Tuning an antibody against a Thiohalophilus tetratricopeptide repeat protein

The target is a tetratricopeptide repeat protein from Thiohalophilus sp., possibly a single domain of it: MDADLLSRLVLYSNDSELVESIRKVAETGDIDAQYALGLIYAEGRGIEPDLVAAYRWLSRALEAGDKDAGDLRHIVLQQMNPLQIAEAEREQSGVCWQ

The starting binder is an antibody Fv: VH: EVQLVESGGGLVQPGGSLRLSCAASGFDILFYVMHWVRQAPGKGLEWVASISEYYGSTSYADSVKGRFTISADTSKNTAYLQMNSLRAEDTAVYYCARSPLPLHLGGRVYYLDRFRYWGQGTLVTVSS VL: DIQMTQSPSSLSASVGDRVTITCRASQSIGNNLAWYQQKPGKAPKLLIYSASTLQSGVPSRFSGSRSGTDFTLTISSLQPEDFATYYCQQYYSAPLTFGQGTKVEIK

Backbone model:
Amino acid sequence: MDADLLSRLVLYSNDSELVESIRKVAETGDIDAQYALGLIYAEGRGIEPDLVAAYRWLSRALEAGDKDAGDLRHIVLQQMNPLQIAEAEREQSGVCWQ
Amino acid sequence: EVQLVESGGGLVQPGGSLRLSCAASGFDILFYVMHWVRQAPGKGLEWVASISEYYGSTSYADSVKGRFTISADTSKNTAYLQMNSLRAEDTAVYYCARSPLPLHLGGRVYYLDRFRYWGQGTLVTVSS
Amino acid sequence: DIQMTQSPSSLSASVGDRVTITCRASQSIGNNLAWYQQKPGKAPKLLIYSASTLQSGVPSRFSGSRSGTDFTLTISSLQPEDFATYYCQQYYSAPLTFGQGTKVEIK
């Protein structure tokens, strides 16, 4: 992952352009980008918070070996309602049941 | 794989200066808190300083305030400790360590400053 | 500042012994306590965080518990690789502080 790119994007904006740039990198399997995206979705910095998305991205980072992502995922889980938990635990298929 | 590699330690006279480096790989330091923790020979662990580039914040132990400066260069994925006005009691192995960013969720802040990853350490000796 | 008082400062034990190390915080820190193992010439290794949560890859013979501001690290059956120095660390507030350490030596 290009740390310089992420640093510059964070310094410029907390908006949707930052999220799109990081999401593209995260989609390639980059562990650091997956962690960053999970944090951004959980806090809602530059976007509206989305705990389901946060859980899913932190899960990918954890499965790829970032054990710190597991700690954060646990915290996110504690804030989720049962419907959000059910949605987050499904495989990402592009289908939303609600 | 997460790795932290310290460098820049050495022998320096009291009042002198050194800059330590912590080169990180396997993760982006922008999204973590980076720390320096030191251990004097035969002694325990002492936290020295922390930096979060994501939040633009730093913190220091009282024993080093005004003398040490922690910084980071995200383009090189490296954290630094600039040590000025060195004293004999600053003699130690200096470790770089990583912890997760604090999470701001539900109107609360969750601090996670426990150290899962450490470097191998670099020795700083302050002696006449 | 939060002081962490660790006891004993050293102990001698045999393989198979149950070892207990305690750490007392000078004020309430909740569960914000970690335990580390350090062998000579090596960096510390995280064993326990959140007072009682075992770090991934750490053997199940290690456990942590809390009673108020008193924290305990227990090794249920000491193994040869467990001879090391152990530190507690609070992360409730800055400055982050460690106990003085407990050296576990072979009897």

The site is mostly helical. Target Y35, A36, L39, L72 and I75 offer nonpolar surface, while D32, E43, D68 and D71 bring negative charge, and K67 and the loop residue R45 bring positive charge. The antibody meets it mainly through its heavy-chain CDR loops. Residues are numbered sequentially along each chain, not by an antibody scheme.

All structures and binding outcomes here are predicted, and none is measured. Each round makes one swap in the incumbent, the best design so far.

1. Heavy-chain F31->Y adds a hydroxyl to a CDR-H1 ring that rests against target Y35 and A36. Predicted affinity decreases, and the phenylalanine stays. The variant cannot be placed reliably on the target, so its contacts are unknown. One possibility is that this nonpolar patch leaves the hydroxyl without a hydrogen-bond partner.

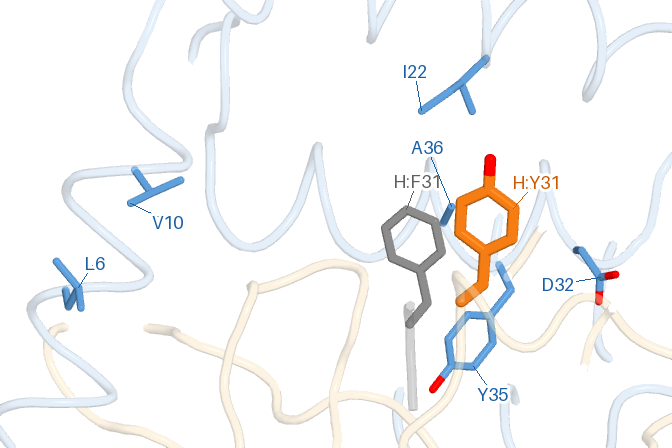
Heavy-chain F31->Y, with the old side chain in gray, the new one in orange, and target residues including D32, Y35 and A36 in blue. Dashes in these pictures mark polar contacts in a single prediction; some don't hold up in repeat predictions, and the text doesn't count them.

2. Heavy-chain Y55->R replaces a CDR-H2 tyrosine that hydrogen-bonds to target E43. The calculation has no real preference, and the incumbent stands. Arginine forms a salt bridge with E43 but also brings its positive charge near target R45, so attraction and repulsion may cancel.

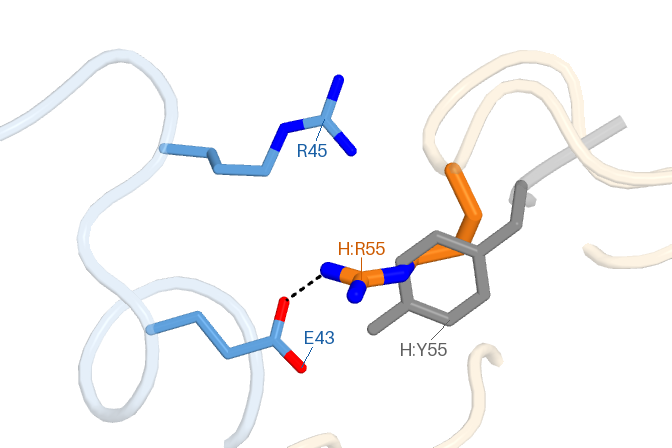
Heavy-chain Y55->R beside target E43 and R45.

3. Heavy-chain L112->T puts a smaller, polar residue where CDR-H3 lies against target L72 and I75. Predicted affinity holds steady, so the leucine is retained. Threonine only grazes L72, while heavy-chain H104 gains packing against target E43, which may make up for the lost nonpolar contact.

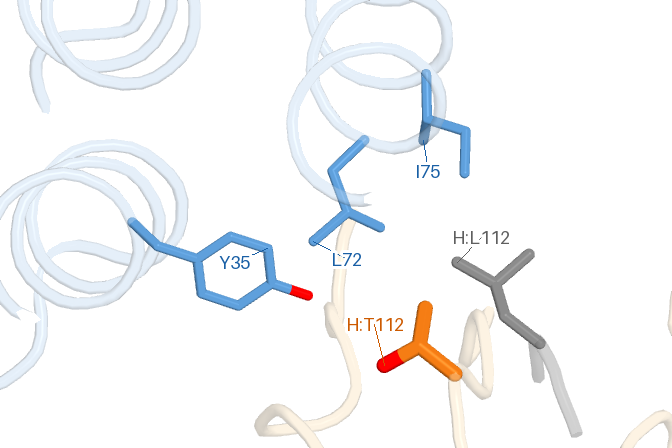
Heavy-chain L112->T with target Y35, L72 and I75.

4. Heavy-chain R116->L removes a CDR-H3 arginine that leans on target K67 and D68 and forms salt bridges with D68 and D71. The swap is expected to make little difference to affinity and is not adopted. Leucine keeps the K67 contact, and the pose moves: heavy-chain Y54 hydrogen-bonds to target R45, heavy-chain P100 meets target L72, and heavy-chain D28 nears the like-charged target D32. The new favorable contacts may offset the losses.

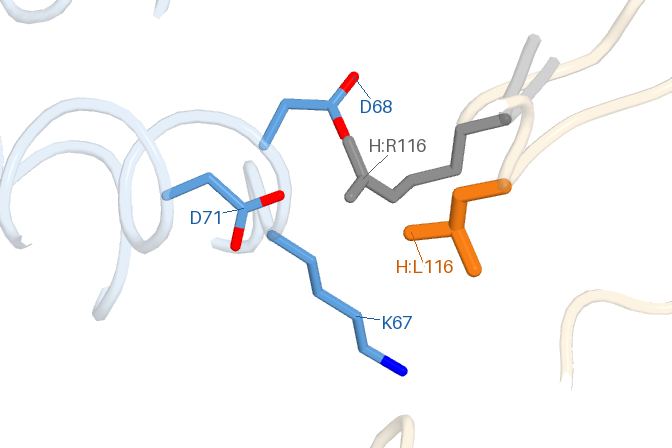
Heavy-chain R116->L with target K67, D68 and D71.

5. Heavy-chain G26->S adds a small side chain at a CDR-H1 position that just brushes target D32. The calculation treats the two designs about equally, and glycine remains. Serine makes no consistent contact, which suggests the position is too peripheral for so modest a change to matter.

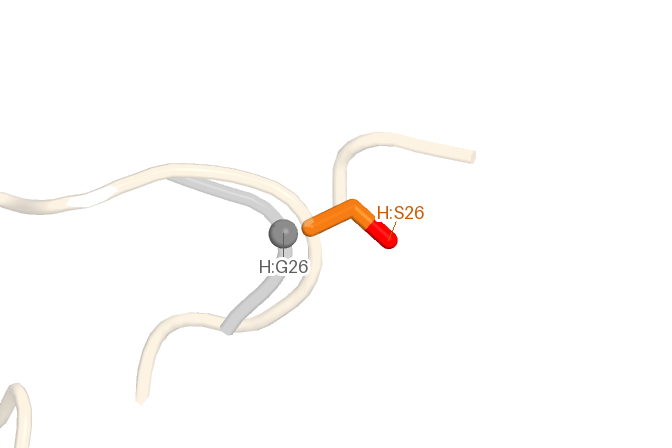
Heavy-chain G26->S, with no target residue near enough to draw.

6. Light-chain Q55->R introduces a positive charge in CDR-L2, where the glutamine is in faint contact with target K67. Predicted affinity is essentially unchanged, and so the incumbent stays. Arginine finds no lasting partner, though the antibody repositions and light-chain Y49 gains a hydrogen bond to target D66. The rearrangement apparently brings no net benefit.

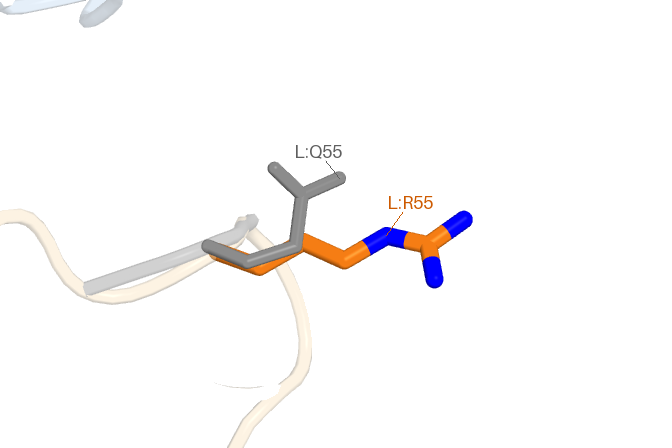
Light-chain Q55->R, with the old binder overlaid on the new pose and no target residue within drawing range.

7. Heavy-chain L30->G strips away a CDR-H1 side chain that sits against target L6. This is neutral in the calculation and is not carried forward. Glycine has no stable contact with the target, so the leucine's packing probably contributes little.

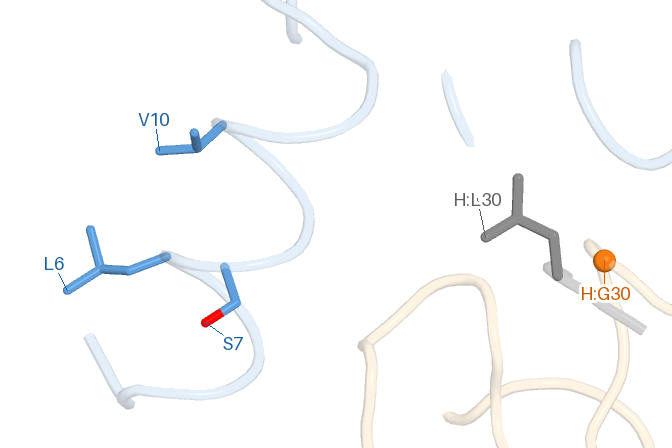
Heavy-chain L30->G near target L6, S7 and V10.

8. Heavy-chain L105->T shortens a CDR-H3 residue nestled against target L51 and Q79. The swap is expected to reduce affinity and is dropped. No dependable bound arrangement emerges for the variant. Threonine, being polar and branched close to the backbone, plausibly cannot cover the surface that leucine reaches.

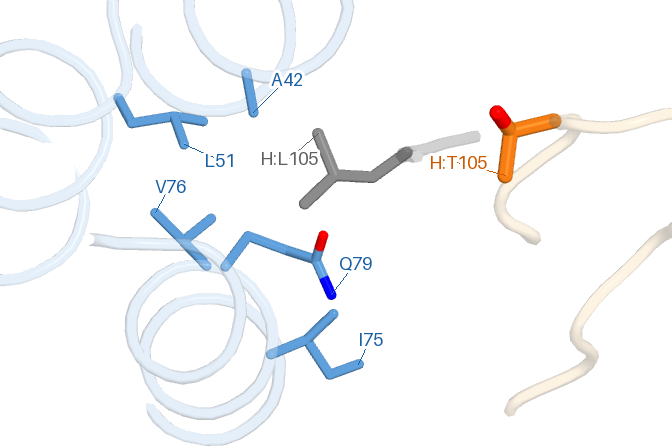
Heavy-chain L105->T, with the variant overlaid on the earlier pose, among target A42, L51, I75, V76 and Q79.

9. Heavy-chain R114->P replaces a CDR-H3 arginine that lies against target D71 and forms a salt bridge with it. The calculation strongly disfavors the swap, and the incumbent holds. The variant's placement is too uncertain to read contacts from. Proline removes the charge, but it also restricts the backbone and lacks an amide hydrogen, so it may distort the loop.

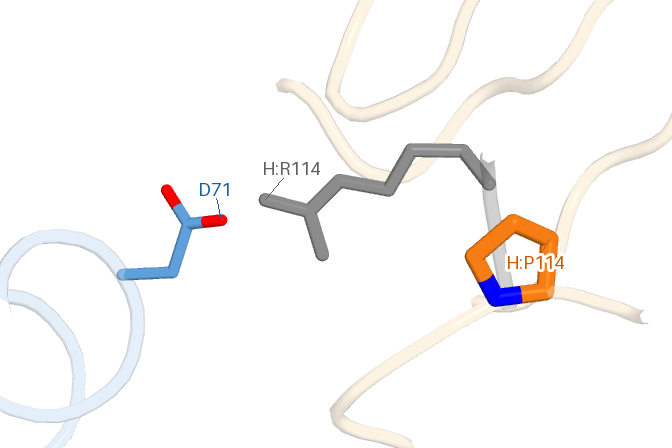
Heavy-chain R114->P next to target D71.

10. Light-chain S56->T adds a methyl group to a CDR-L2 serine that touches and hydrogen-bonds to target K67. Little changes in predicted affinity, and serine is kept. Threonine does not maintain either interaction, hinting that this link to K67 is worth little.

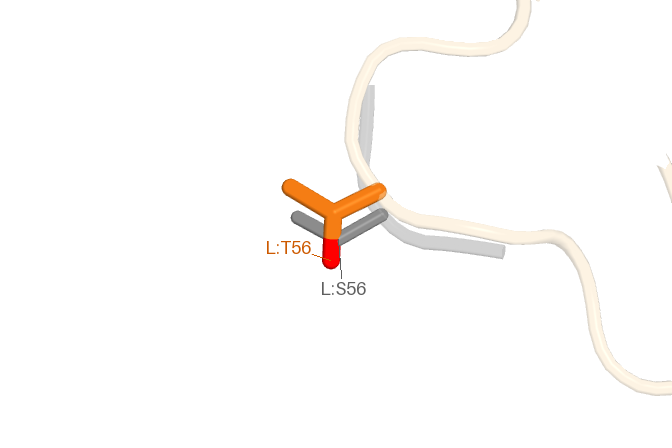
Light-chain S56->T, with the old binder overlaid on the new pose and no target residue close enough to show.

11. Heavy-chain Y55->F removes the hydroxyl from the tyrosine that hydrogen-bonds to target E43. The swap is neither favored nor disfavored by the calculation, so tyrosine stays. Phenylalanine makes only glancing contact with target V10, Y12, E43 and R45. The hydrogen bond seems dispensable, at least while a large side chain occupies the position.

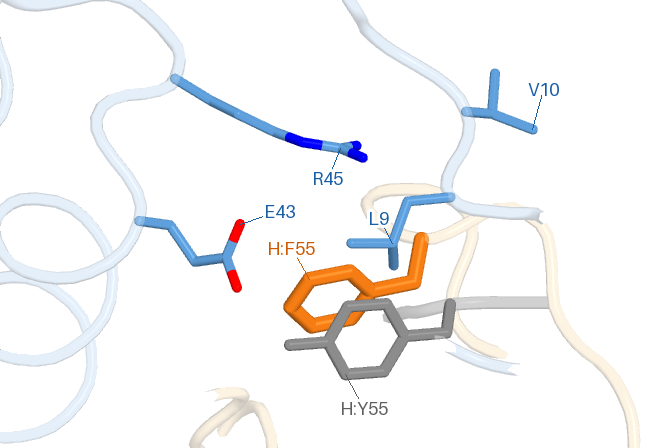
Heavy-chain Y55->F with target L9, V10, E43 and R45.

12. Heavy-chain R114->M trades the arginine paired with target D71 for a flexible, uncharged side chain. Predicted affinity increases, and this design becomes the incumbent. Methionine only skims D71. Elsewhere, heavy-chain Y54 gains a hydrogen bond to target R45, and heavy-chain D28 moves near the like-charged target D32. These contacts do not clearly explain the gain. They do suggest that proline's problem in round 9 lies in loop geometry more than in the missing salt bridge.

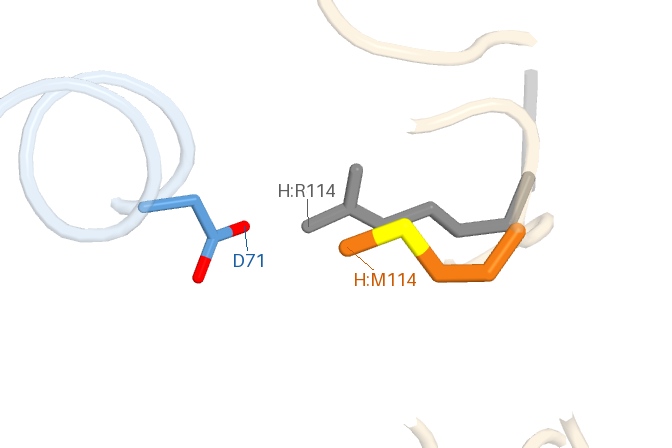
Heavy-chain R114->M next to target D71.

13. Heavy-chain Y55->V, made with M114 in place, substitutes a short, branched residue for the tyrosine bonded to target E43. Predicted affinity decreases sharply, and the swap is discarded. Valine makes no sustained contact, although heavy-chain L103 picks up target L72. Since arginine and phenylalanine are tolerated here in the earlier incumbent, size and reach probably matter more than any particular bond.

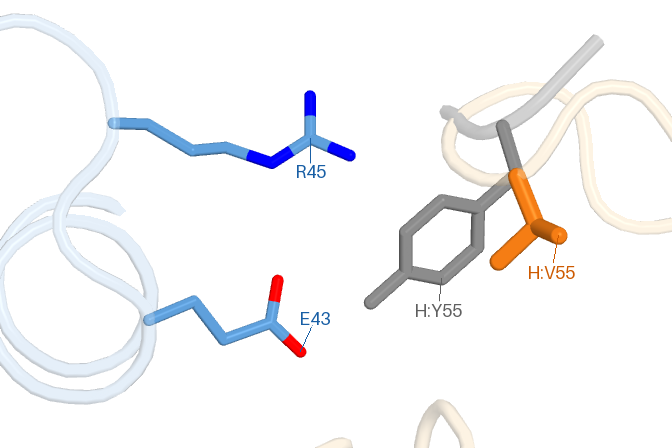
Heavy-chain Y55->V beside target E43 and R45.

14. Heavy-chain Y54->F takes the hydroxyl off a CDR-H2 ring that contacts target L39 and R45 and hydrogen-bonds to R45. The swap is expected to enhance affinity, and it joins M114 in the incumbent. The ring now settles against target A36 and I40, nonpolar surface that likely suits it better without the hydroxyl. CDR-H1 adjusts too. Heavy-chain F31 and Y32 stop packing against target Y35, Y32 instead touches and hydrogen-bonds to target D32, and heavy-chain D28 no longer crowds that residue's negative charge. These shifts may contribute as well.

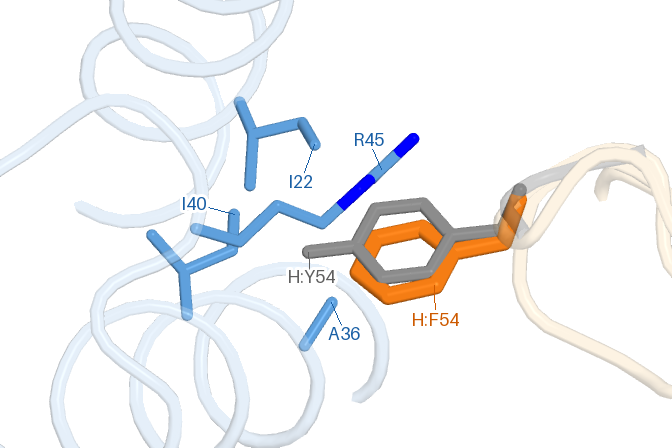
Heavy-chain Y54->F, with the old binder overlaid on the new pose, among target I22, A36, I40 and R45.

15. Heavy-chain L30->Y enlarges a CDR-H1 residue that has no regular target contact in the current incumbent. It is heavily disfavored by the calculation, and leucine stays. The prediction gives no trustworthy complex, so contacts cannot supply the reason. Given the earlier tolerance of glycine, the position may simply lack room for a bulky ring.

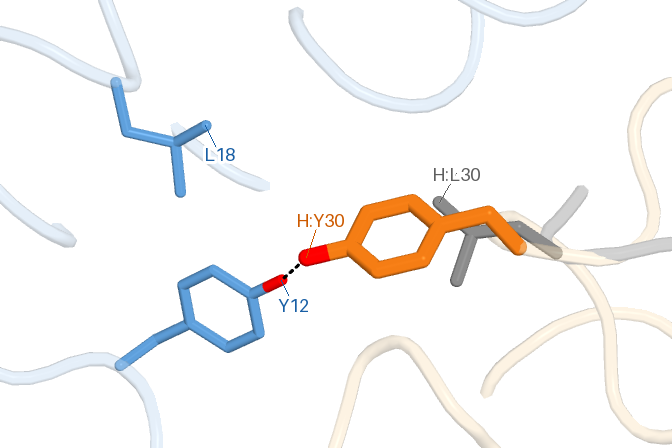
Heavy-chain L30->Y near target Y12 and L18.

16. Heavy-chain D28->T neutralizes a CDR-H1 aspartate that now sits clear of any persistent target contact. The swap is expected to reduce affinity greatly and is rejected. Threonine does touch target L6 and D32 and hydrogen-bonds to D32, while heavy-chain F31 and Y32 return to target Y35. However, heavy-chain Y32 loses its hold on target D32, and heavy-chain F54 leaves target A36. The new contacts appear to displace a more valuable arrangement.

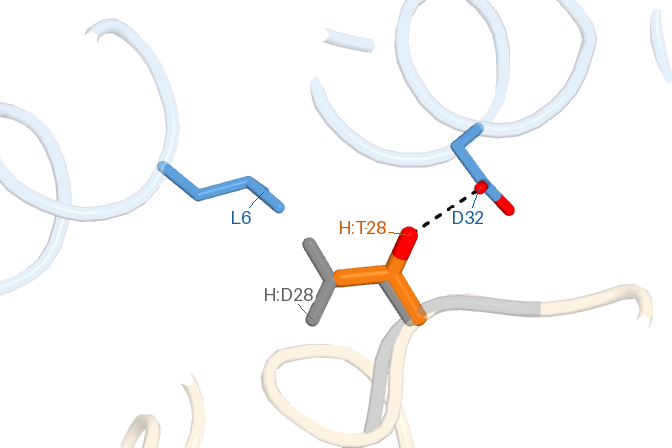
Heavy-chain D28->T, with the old binder overlaid on the new pose, beside target L6 and D32.

17. Heavy-chain P102->D places an acid in CDR-H3 where proline lightly contacts target L39 and E43. Predicted affinity decreases steeply, leaving the incumbent in place. Aspartate makes only slight contact with E43. Heavy-chain D28 and F31 regain target D32 and Y35 respectively, but again heavy-chain Y32 loses target D32 and heavy-chain F54 loses target A36. Giving up proline's rigidity and putting a negative charge near E43 could both be responsible.

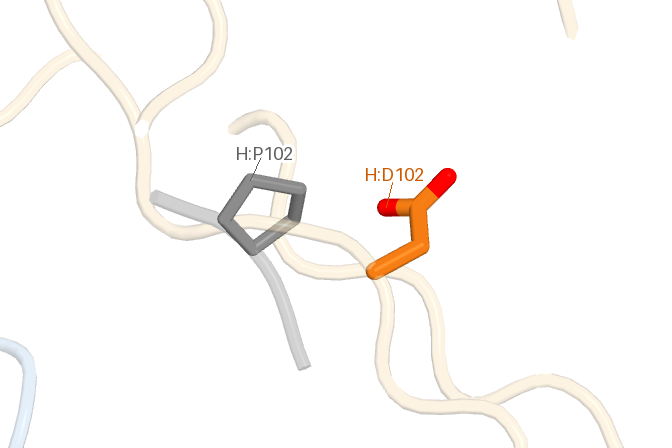
Heavy-chain P102->D, with no target residue near enough to appear.

The best design overall carries heavy-chain Y54->F/R114->M. The calculation favors it by a wide margin over the start and models its interface with confidence. Its sequence is: VH: EVQLVESGGGLVQPGGSLRLSCAASGFDILFYVMHWVRQAPGKGLEWVASISEFYGSTSYADSVKGRFTISADTSKNTAYLQMNSLRAEDTAVYYCARSPLPLHLGGRVYYLDMFRYWGQGTLVTVSS VL: DIQMTQSPSSLSASVGDRVTITCRASQSIGNNLAWYQQKPGKAPKLLIYSASTLQSGVPSRFSGSRSGTDFTLTISSLQPEDFATYYCQQYYSAPLTFGQGTKVEIK

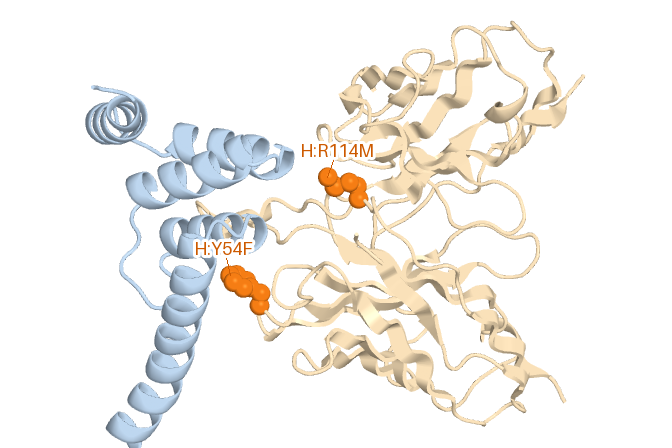
The whole final complex, with the target in pale blue, the binder in pale orange, and the side chains of heavy-chain Y54->F/R114->M as orange spheres.

The predictions favor a binder that covers this target's nonpolar helical surfaces with heavy-chain rings and leucines. Heavy-chain F31 lies against target D32, A33 and A36, and heavy-chain F54 against target A36 and I40, with phenylalanine preferred to tyrosine at both positions. In CDR-H3, L101, L103, L105, Y110 and L112 together cover target L39, L72, I75, V76 and Q79. Leucine is favored over threonine at 105, while 112 accepts either.

Polar contacts complete the modelled interface. Heavy-chain Y32 hydrogen-bonds to target D32, heavy-chain Y55 and the backbone of H104 bond to target E43, and heavy-chain R116 pairs with target D68, though that salt bridge looks replaceable in the starting design. Heavy-chain position 55 seems to need a large side chain, and 114 fares better with uncharged methionine than with arginine. The light-chain swaps tried make little difference.

In the heavy chain, the predictions argue against proline at 114, valine at 55, tyrosine at 30, threonine at 28 and aspartate in place of P102. Positions 28, 30 and 102 hardly touch the target in the best design, yet changing them costs a great deal of predicted affinity, so a residue with few contacts is not necessarily free to vary.